The site on DNA protection during starvation protein 2 posed a mixed chemical problem: a binder had to cover exposed aromatic and aliphatic side chains while accommodating the charged groups around them. The starting design was an 84-residue minibinder with two helices.

Target: MKPNIGLSDKQRAGVVEILNTLLADEYVLYTKTRNYHWNVVGPRFNELHRFFQEQYEALDEVVDAVAERVRALGGEALGTLTEFLKRTRLKEHPGRYPEARAMLANLLEDHEAIIRHLRADLETCAEKYRDMGTNDFLTELMQRHEKMAWMLRAFLEEE

Starting design: SEEEREAEWRRFMRASSEAFDEMKAAAEEYMDVREERRRARGLSPEEEEAFDEEEAELYREFKSARKAYFKVSRAYSRWYKENF

Computed backbone of the complex, before any changes:
């Protein structure tokens, strides 16, 4: 049954497309953060093992929230690894096991990419699709990512 | 001896983890106040100044804890390379 919530079919479809692309990025970042939780080694192991787990647990909540928003708009949420890999704008590094500093830097780069997309997409939702609810939702997600990115940046050593 | 190395390894690991937890807690306090400020609307000049002071204090505490963490972390990393 289509939602009767004050958005046209075209408006909802446009927003769903944005959200599903975001969902793919979020799932890939979640997966990369879990990968680093499993594979971090060296003297920073104890703290980073726990920190990466906290990060991917937060990302798991984000993934669920984005998928639920897709459903609330009457769309179908992407839900397979194949679909995520086809839609994501993030890059994976299969078979590579970097040092802890590089793990932090790689995750930071991905969070920053998602933040840039969120910044553009929240404007598109408001201006093109007139969906102020999704604009607010994406703004909140952007702030969550900014906090996570700031934490990652804080844990990178400066010279 | 292996026992001495393991004891020193545990001391380093504990010190590094503790300093990290202190840095993380200080970072979270700083970010929480910034979020509180972002949510606020219609702040008076007095309220803006109070936030400026609180943010500056928390940021200084975070920077101090971060410096302490990296000092311990670098010492631990050097020891680790020599012993593993």

All structures and binding outcomes were computed predictions, not measurements. Each design was built from, and compared with, the best so far, called the reference. Edited residues belong to the binder, and the partners they touch belong to the target.

## Design 1

Alanine replaced Arg10, which had no steady partner; histidine replaced Phe62, which lay against Trp150 and Ala154; and tryptophan replaced Tyr80, which covered Gly42 and Pro43. Relative to the starting design, predicted affinity was lowered. Trp80 kept both partners, but His62 lost Ala154, suggesting that a smaller, more polar ring suited this nonpolar patch less well.

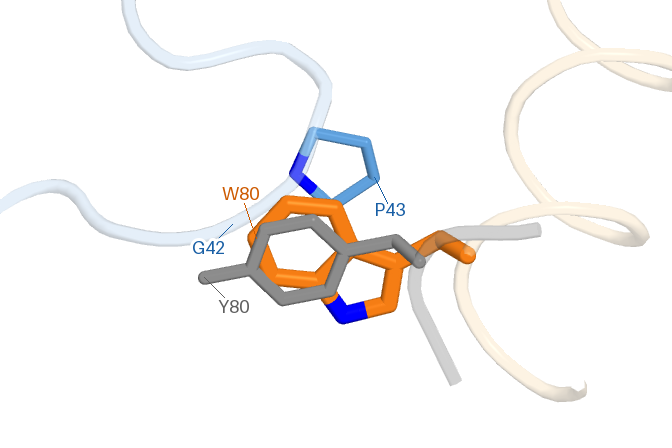
Tryptophan in place of Tyr80 near target Gly42 and Pro43, with the old side chain gray, the new one orange and target residues blue. Each close-up shows one of several predicted models, with close polar atoms joined by dashes; the discussion ignores those that don't recur across predictions.

## Design 2

This design had aspartate in place of Glu28, tryptophan in place of Phe70 and asparagine in place of Ser77. Phe70 had touched Phe155 and Glu157, while Glu28 and Ser77 had grazed Met151 and Pro43, respectively. Predicted affinity worsened greatly. No reliable binding arrangement emerged, so crowding by Trp70 remained only a possibility.

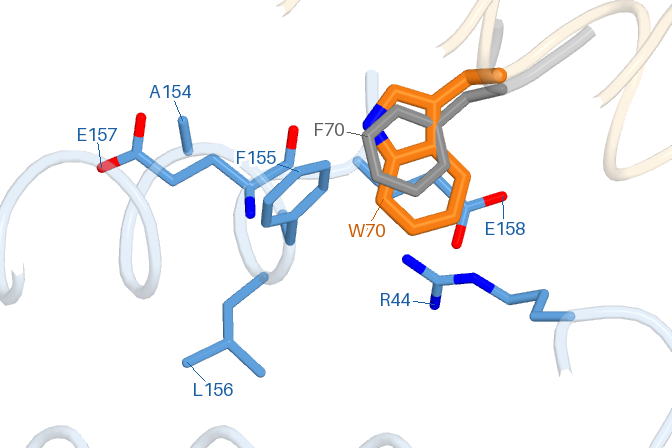
Tryptophan in place of Phe70, with target Arg44 and Ala154 through Glu158.

## Design 3

Lysine replaced both Phe20 and Phe70, and phenylalanine replaced Arg66. Phe20 had nestled among Glu47, Leu48, Phe51 and Phe155; Phe70 had met Phe155 and Glu157; and Arg66 had hydrogen-bonded to the Ala154 and Leu156 backbone. Following these edits, modelled binding was severely impaired. The binder could not be placed confidently, plausibly because charges replaced two rings around Phe155 and a hydrogen-bond donor vanished.

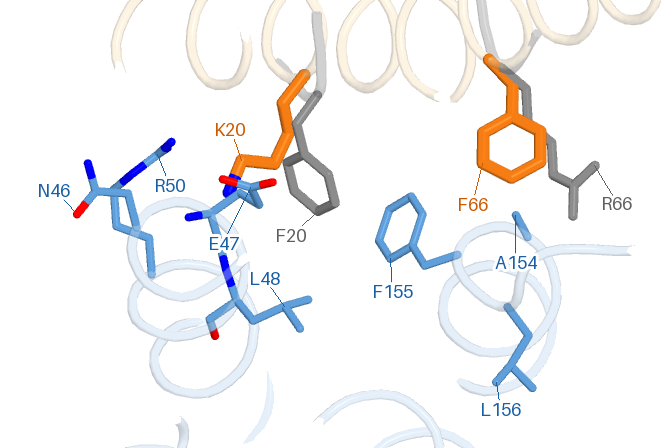
Lysine in place of Phe20 and phenylalanine in place of Arg66, overlaid on the earlier pose near target Glu47, Leu48, Ala154 and Phe155.

## Design 4

Leucine replaced Met23, which rested on Phe155, and lysine replaced Phe62, the partner of Trp150 and Ala154. Expected affinity fell far below the reference. The binder's position was again uncertain; a charge on that nonpolar patch was a likely liability.

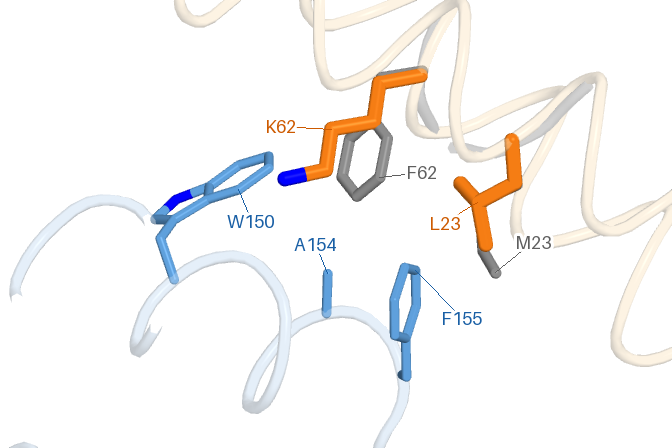
Lysine in place of Phe62 and leucine in place of Met23, overlaid on the earlier pose with target Trp150, Ala154 and Phe155.

## Design 5

Serine replaced the unengaged Glu48, lysine replaced the backbone-binding Arg66, and tryptophan replaced Tyr80 over Gly42 and Pro43. Predicted affinity improved, and this became the reference. Lys66 hydrogen-bonded to the backbone of Ala154, Glu157 and Glu158, binder Arg74 gained a salt bridge to Glu158, and Trp80 kept both partners. Closer engagement of the target's acidic tail may have helped.

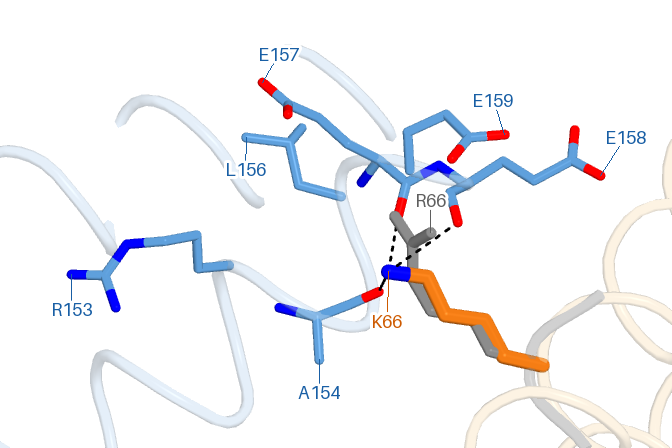
Lysine in place of Arg66, with target Ala154 and Leu156 through Glu159.

## Design 6

Glutamine replaced Met13, beside Asn46, and phenylalanine replaced Tyr76, against Pro43. The complex showed improved modelled binding, and both edits were carried forward. Each residue kept its partner, while binder Lys24 gained Phe51 and Met31 lost Met151. These shifts did not clearly explain the gain.

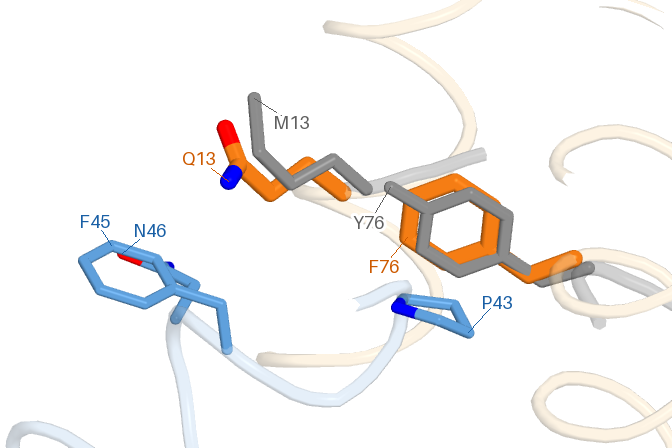
Glutamine in place of Met13 and phenylalanine in place of Tyr76, with target Pro43, Phe45 and Asn46.

## Design 7

Valine replaced Ser17, then hydrogen-bonded to Asn46; leucine replaced Met23, on Phe155; and phenylalanine replaced Met31, on Lys147 and Trp150. Predicted affinity was raised, making this the reference. Val17 only brushed the target, Leu23 kept Phe155, and Phe31 added Glu146. Hydrogen bonds formed from the binder's Ala27 backbone to Trp150 and from Arg39 to Gln143, and Lys63 paired with Glu158. The broad Phe31 ring may have seated the first helix better, although no edit was isolated.

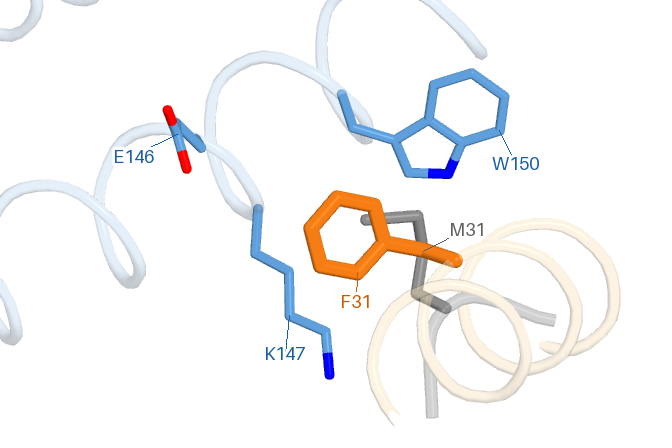
Phenylalanine in place of Met31, with target Glu146, Lys147 and Trp150.

## Design 8

Alanine replaced Arg10 and serine replaced Ala40, both without steady partners, and lysine replaced Arg34, which skimmed Trp150. Computed affinity was about maintained, and the reference stayed. None of the new residues engaged the target, consistent with peripheral positions.

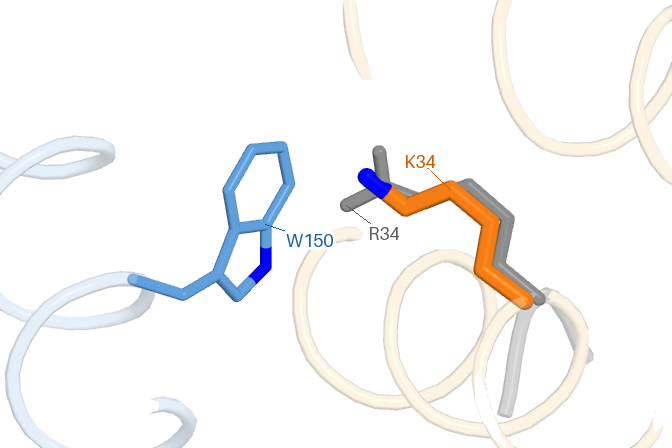
Lysine in place of Arg34, with target Trp150.

## Design 9

Phenylalanine replaced both Tyr30, on Trp150, and Trp80, on Gly42 and Pro43. Tyrosine replaced Phe70, which by then touched Arg44, Phe155, Leu156 and Glu157. Following these edits, predicted binding was greatly impaired. Phe30 kept Trp150, but Phe80 lost Gly42. Tyr70 hydrogen-bonded to the backbone from Ala154 to Glu157 while giving up most of the earlier nonpolar contacts, and binder Lys63 and Lys66 lost their salt bridges to Glu158. The new hydrogen bonds apparently did not compensate.

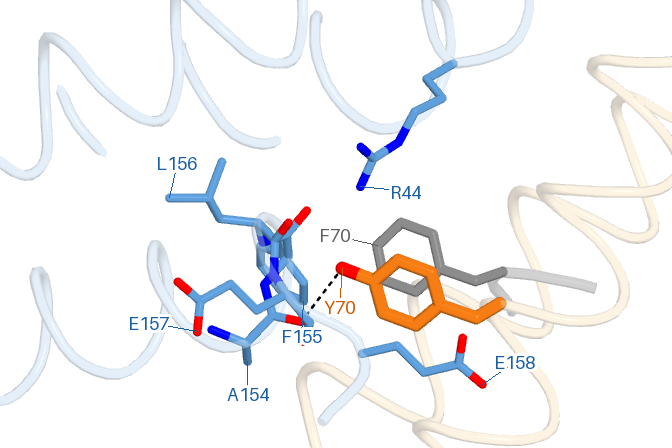
Tyrosine in place of Phe70, with target Arg44 and Ala154 through Glu158.

## Design 10

Methionine replaced Gln13, now only grazing Asn46; glutamine replaced Phe31, on Glu146, Lys147 and Trp150; and lysine replaced the unengaged Arg78. Relative to the reference, expected affinity was lowered. Gln31 lost Glu146, and the hydrogen bonds from binder Ala27 and Arg39 disappeared, suggesting that the ring had supported neighboring contacts.

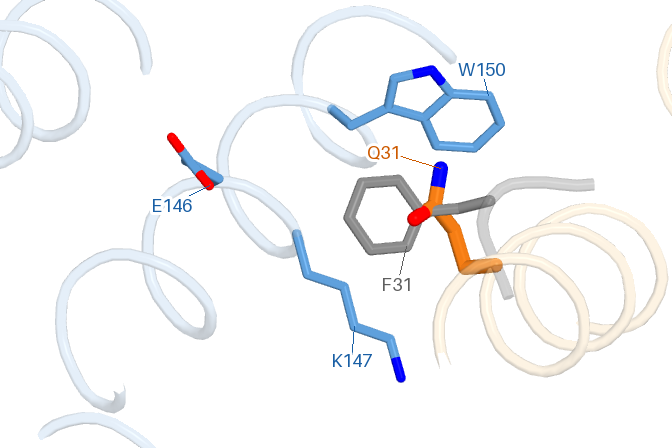
Glutamine in place of Phe31, with target Glu146, Lys147 and Trp150.

## Design 11

Lysine replaced Phe62, on Trp150 and Ala154, and tyrosine replaced Trp80, on Gly42 and Pro43. Predicted affinity worsened. Lys62 scarcely reached Trp150, Tyr80 kept only Pro43, and binder Lys63 lost Glu158. Reduced coverage of both patches was the likely cause.

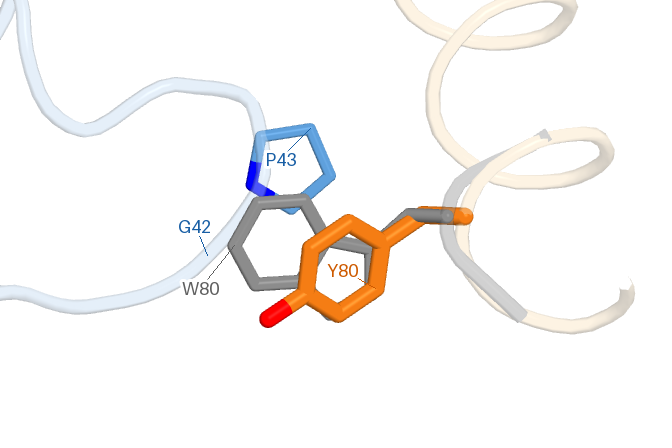
Tyrosine in place of Trp80, with target Gly42 and Pro43.

## Design 12

Methionine replaced Leu23, on Phe155; glutamine replaced Phe31, on Glu146, Lys147 and Trp150; and tryptophan replaced Arg39, hydrogen-bonded to Gln143. Modelled binding was severely impaired. Met23 kept Phe155, but Gln31 held only Trp150, Trp39 found no steady partner, and binder Ala27 lost its hydrogen bond. This end of the first helix had probably lost much of its grip.

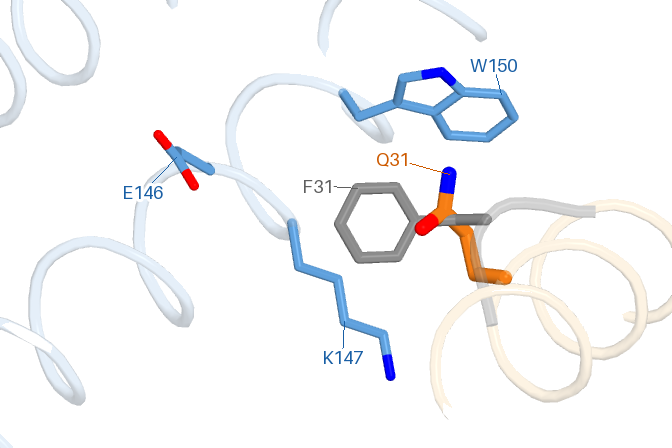
Glutamine in place of Phe31, shown against target Glu146, Lys147 and Trp150.

## Design 13

Histidine replaced Arg34, at the edge of Trp150, and tryptophan replaced Tyr69, which lay against and hydrogen-bonded to Arg44 and Glu47. Predicted affinity fell below the reference. His34 had no steady partner. Trp69 touched Arg44 and Phe155 but made neither hydrogen bond, pointing to a role for the tyrosine hydroxyl.

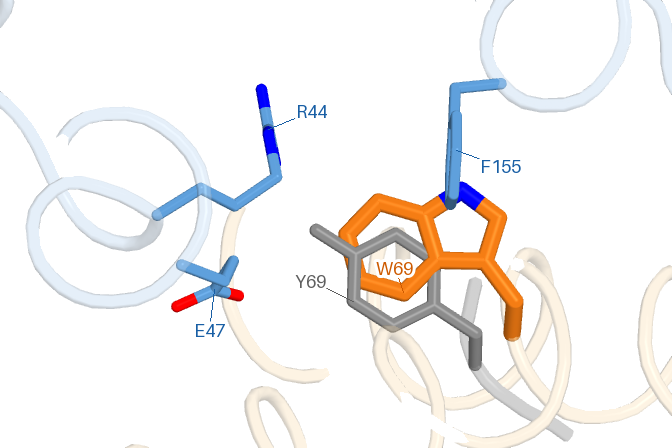
Tryptophan in place of Tyr69, with target Arg44, Glu47 and Phe155.

## Design 14

Histidine replaced Tyr30, on Trp150, and glycine replaced Ser73, which brushed Arg44. Computed affinity worsened. His30 kept Trp150, but binder Phe62 lost it, and Gly73 had no steady partner. The smaller ring may have loosened the cluster around Trp150, or glycine may have destabilized the second helix.

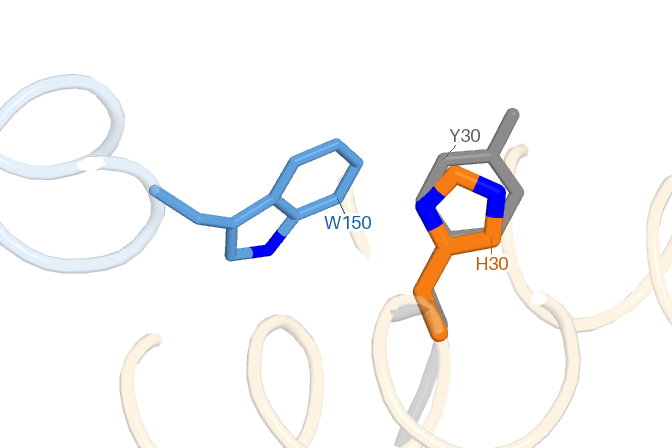
Histidine in place of Tyr30, with target Trp150.

## Design 15

Isoleucine replaced Lys24, which formed a salt bridge with Glu54 and lay along Met151 and Phe155. Leucine replaced Ala27, which touched Met151 and bonded to Trp150 through its backbone. Following these edits, predicted binding was greatly impaired. Ile24 met Phe51 and Phe155, and Leu27 met Trp150 and Met151, but both polar links were gone. Leucine's bulk may have prevented a close approach.

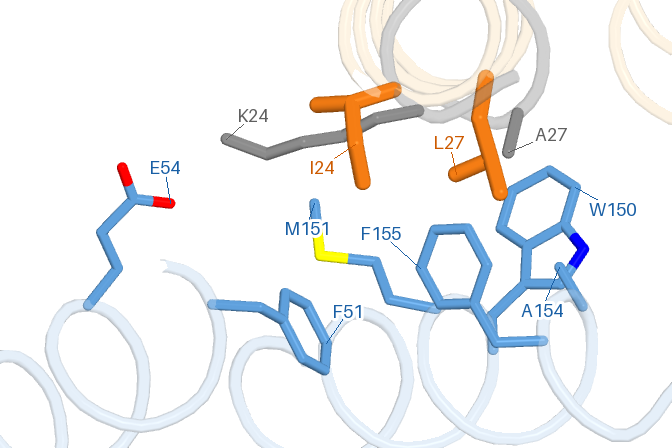
Isoleucine in place of Lys24 and leucine in place of Ala27, with target Phe51, Glu54, Trp150, Met151 and Phe155.

## Design 16

Isoleucine replaced Phe31, on Glu146, Lys147 and Trp150, and histidine replaced Tyr69, the partner of Arg44 and Glu47. Expected affinity was lowered. Ile31 missed Glu146, and His69 touched only Phe155. Both side chains were probably too short to preserve the earlier contacts.

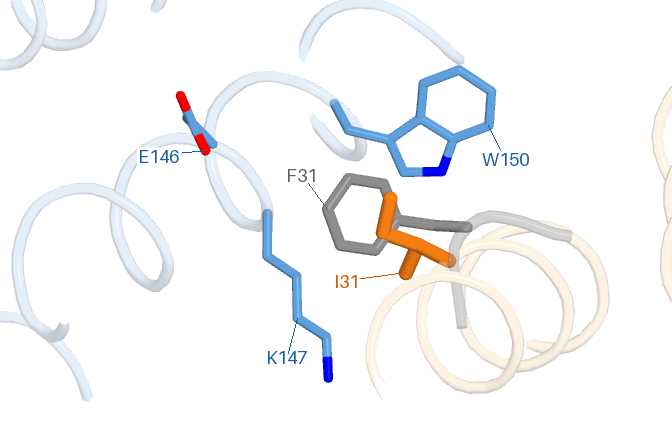
Isoleucine in place of Phe31, with target Glu146, Lys147 and Trp150.

## What the predictions favored

Design 7 was the best overall, with a confidently modelled interface and predicted binding far better than the start. It carried Gln13, Val17, Leu23, Phe31, Ser48, Lys66, Phe76 and Trp80.

Final design: SEEEREAEWRRFQRASVEAFDELKAAAEEYFDVREERRRARGLSPEESEAFDEEEAELYREFKSAKKAYFKVSRAFSRWWKENF

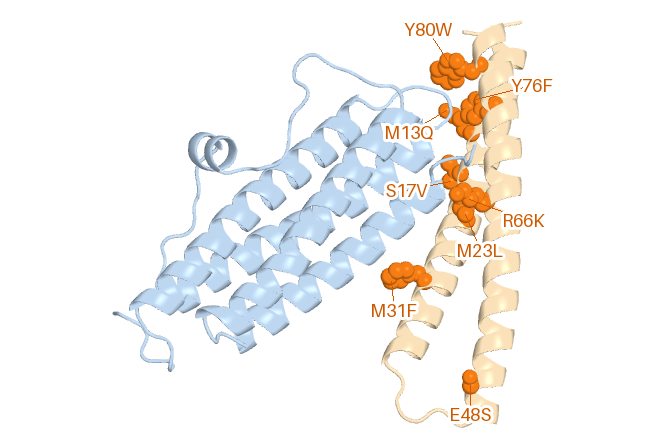
The final complex, with the target pale blue, the binder pale orange and side chains differing from the start as orange spheres.

Because edits came in groups, individual preferences remained inferences. The predictions favored nonpolar cover over three target patches: binder Phe20, Leu23 and Phe70 around Phe155; Tyr30, Phe31 and Phe62 around Trp150, with a small Ala27 alongside; and Phe76 and Trp80 on the Pro43 loop.

Around these, they favored matched polar groups: binder Lys24 for Glu54, Asp32 for Lys147, Arg39 for Gln143, Tyr69 for Arg44 and Glu47, and Lys63, Lys66 and Arg74 for the acidic tail. They weighed against charged or more polar replacements for the phenylalanines at binder positions 20, 31, 62 and 70, extra bulk at 27 or 70, and loss of Lys24 or the Tyr69 hydroxyl.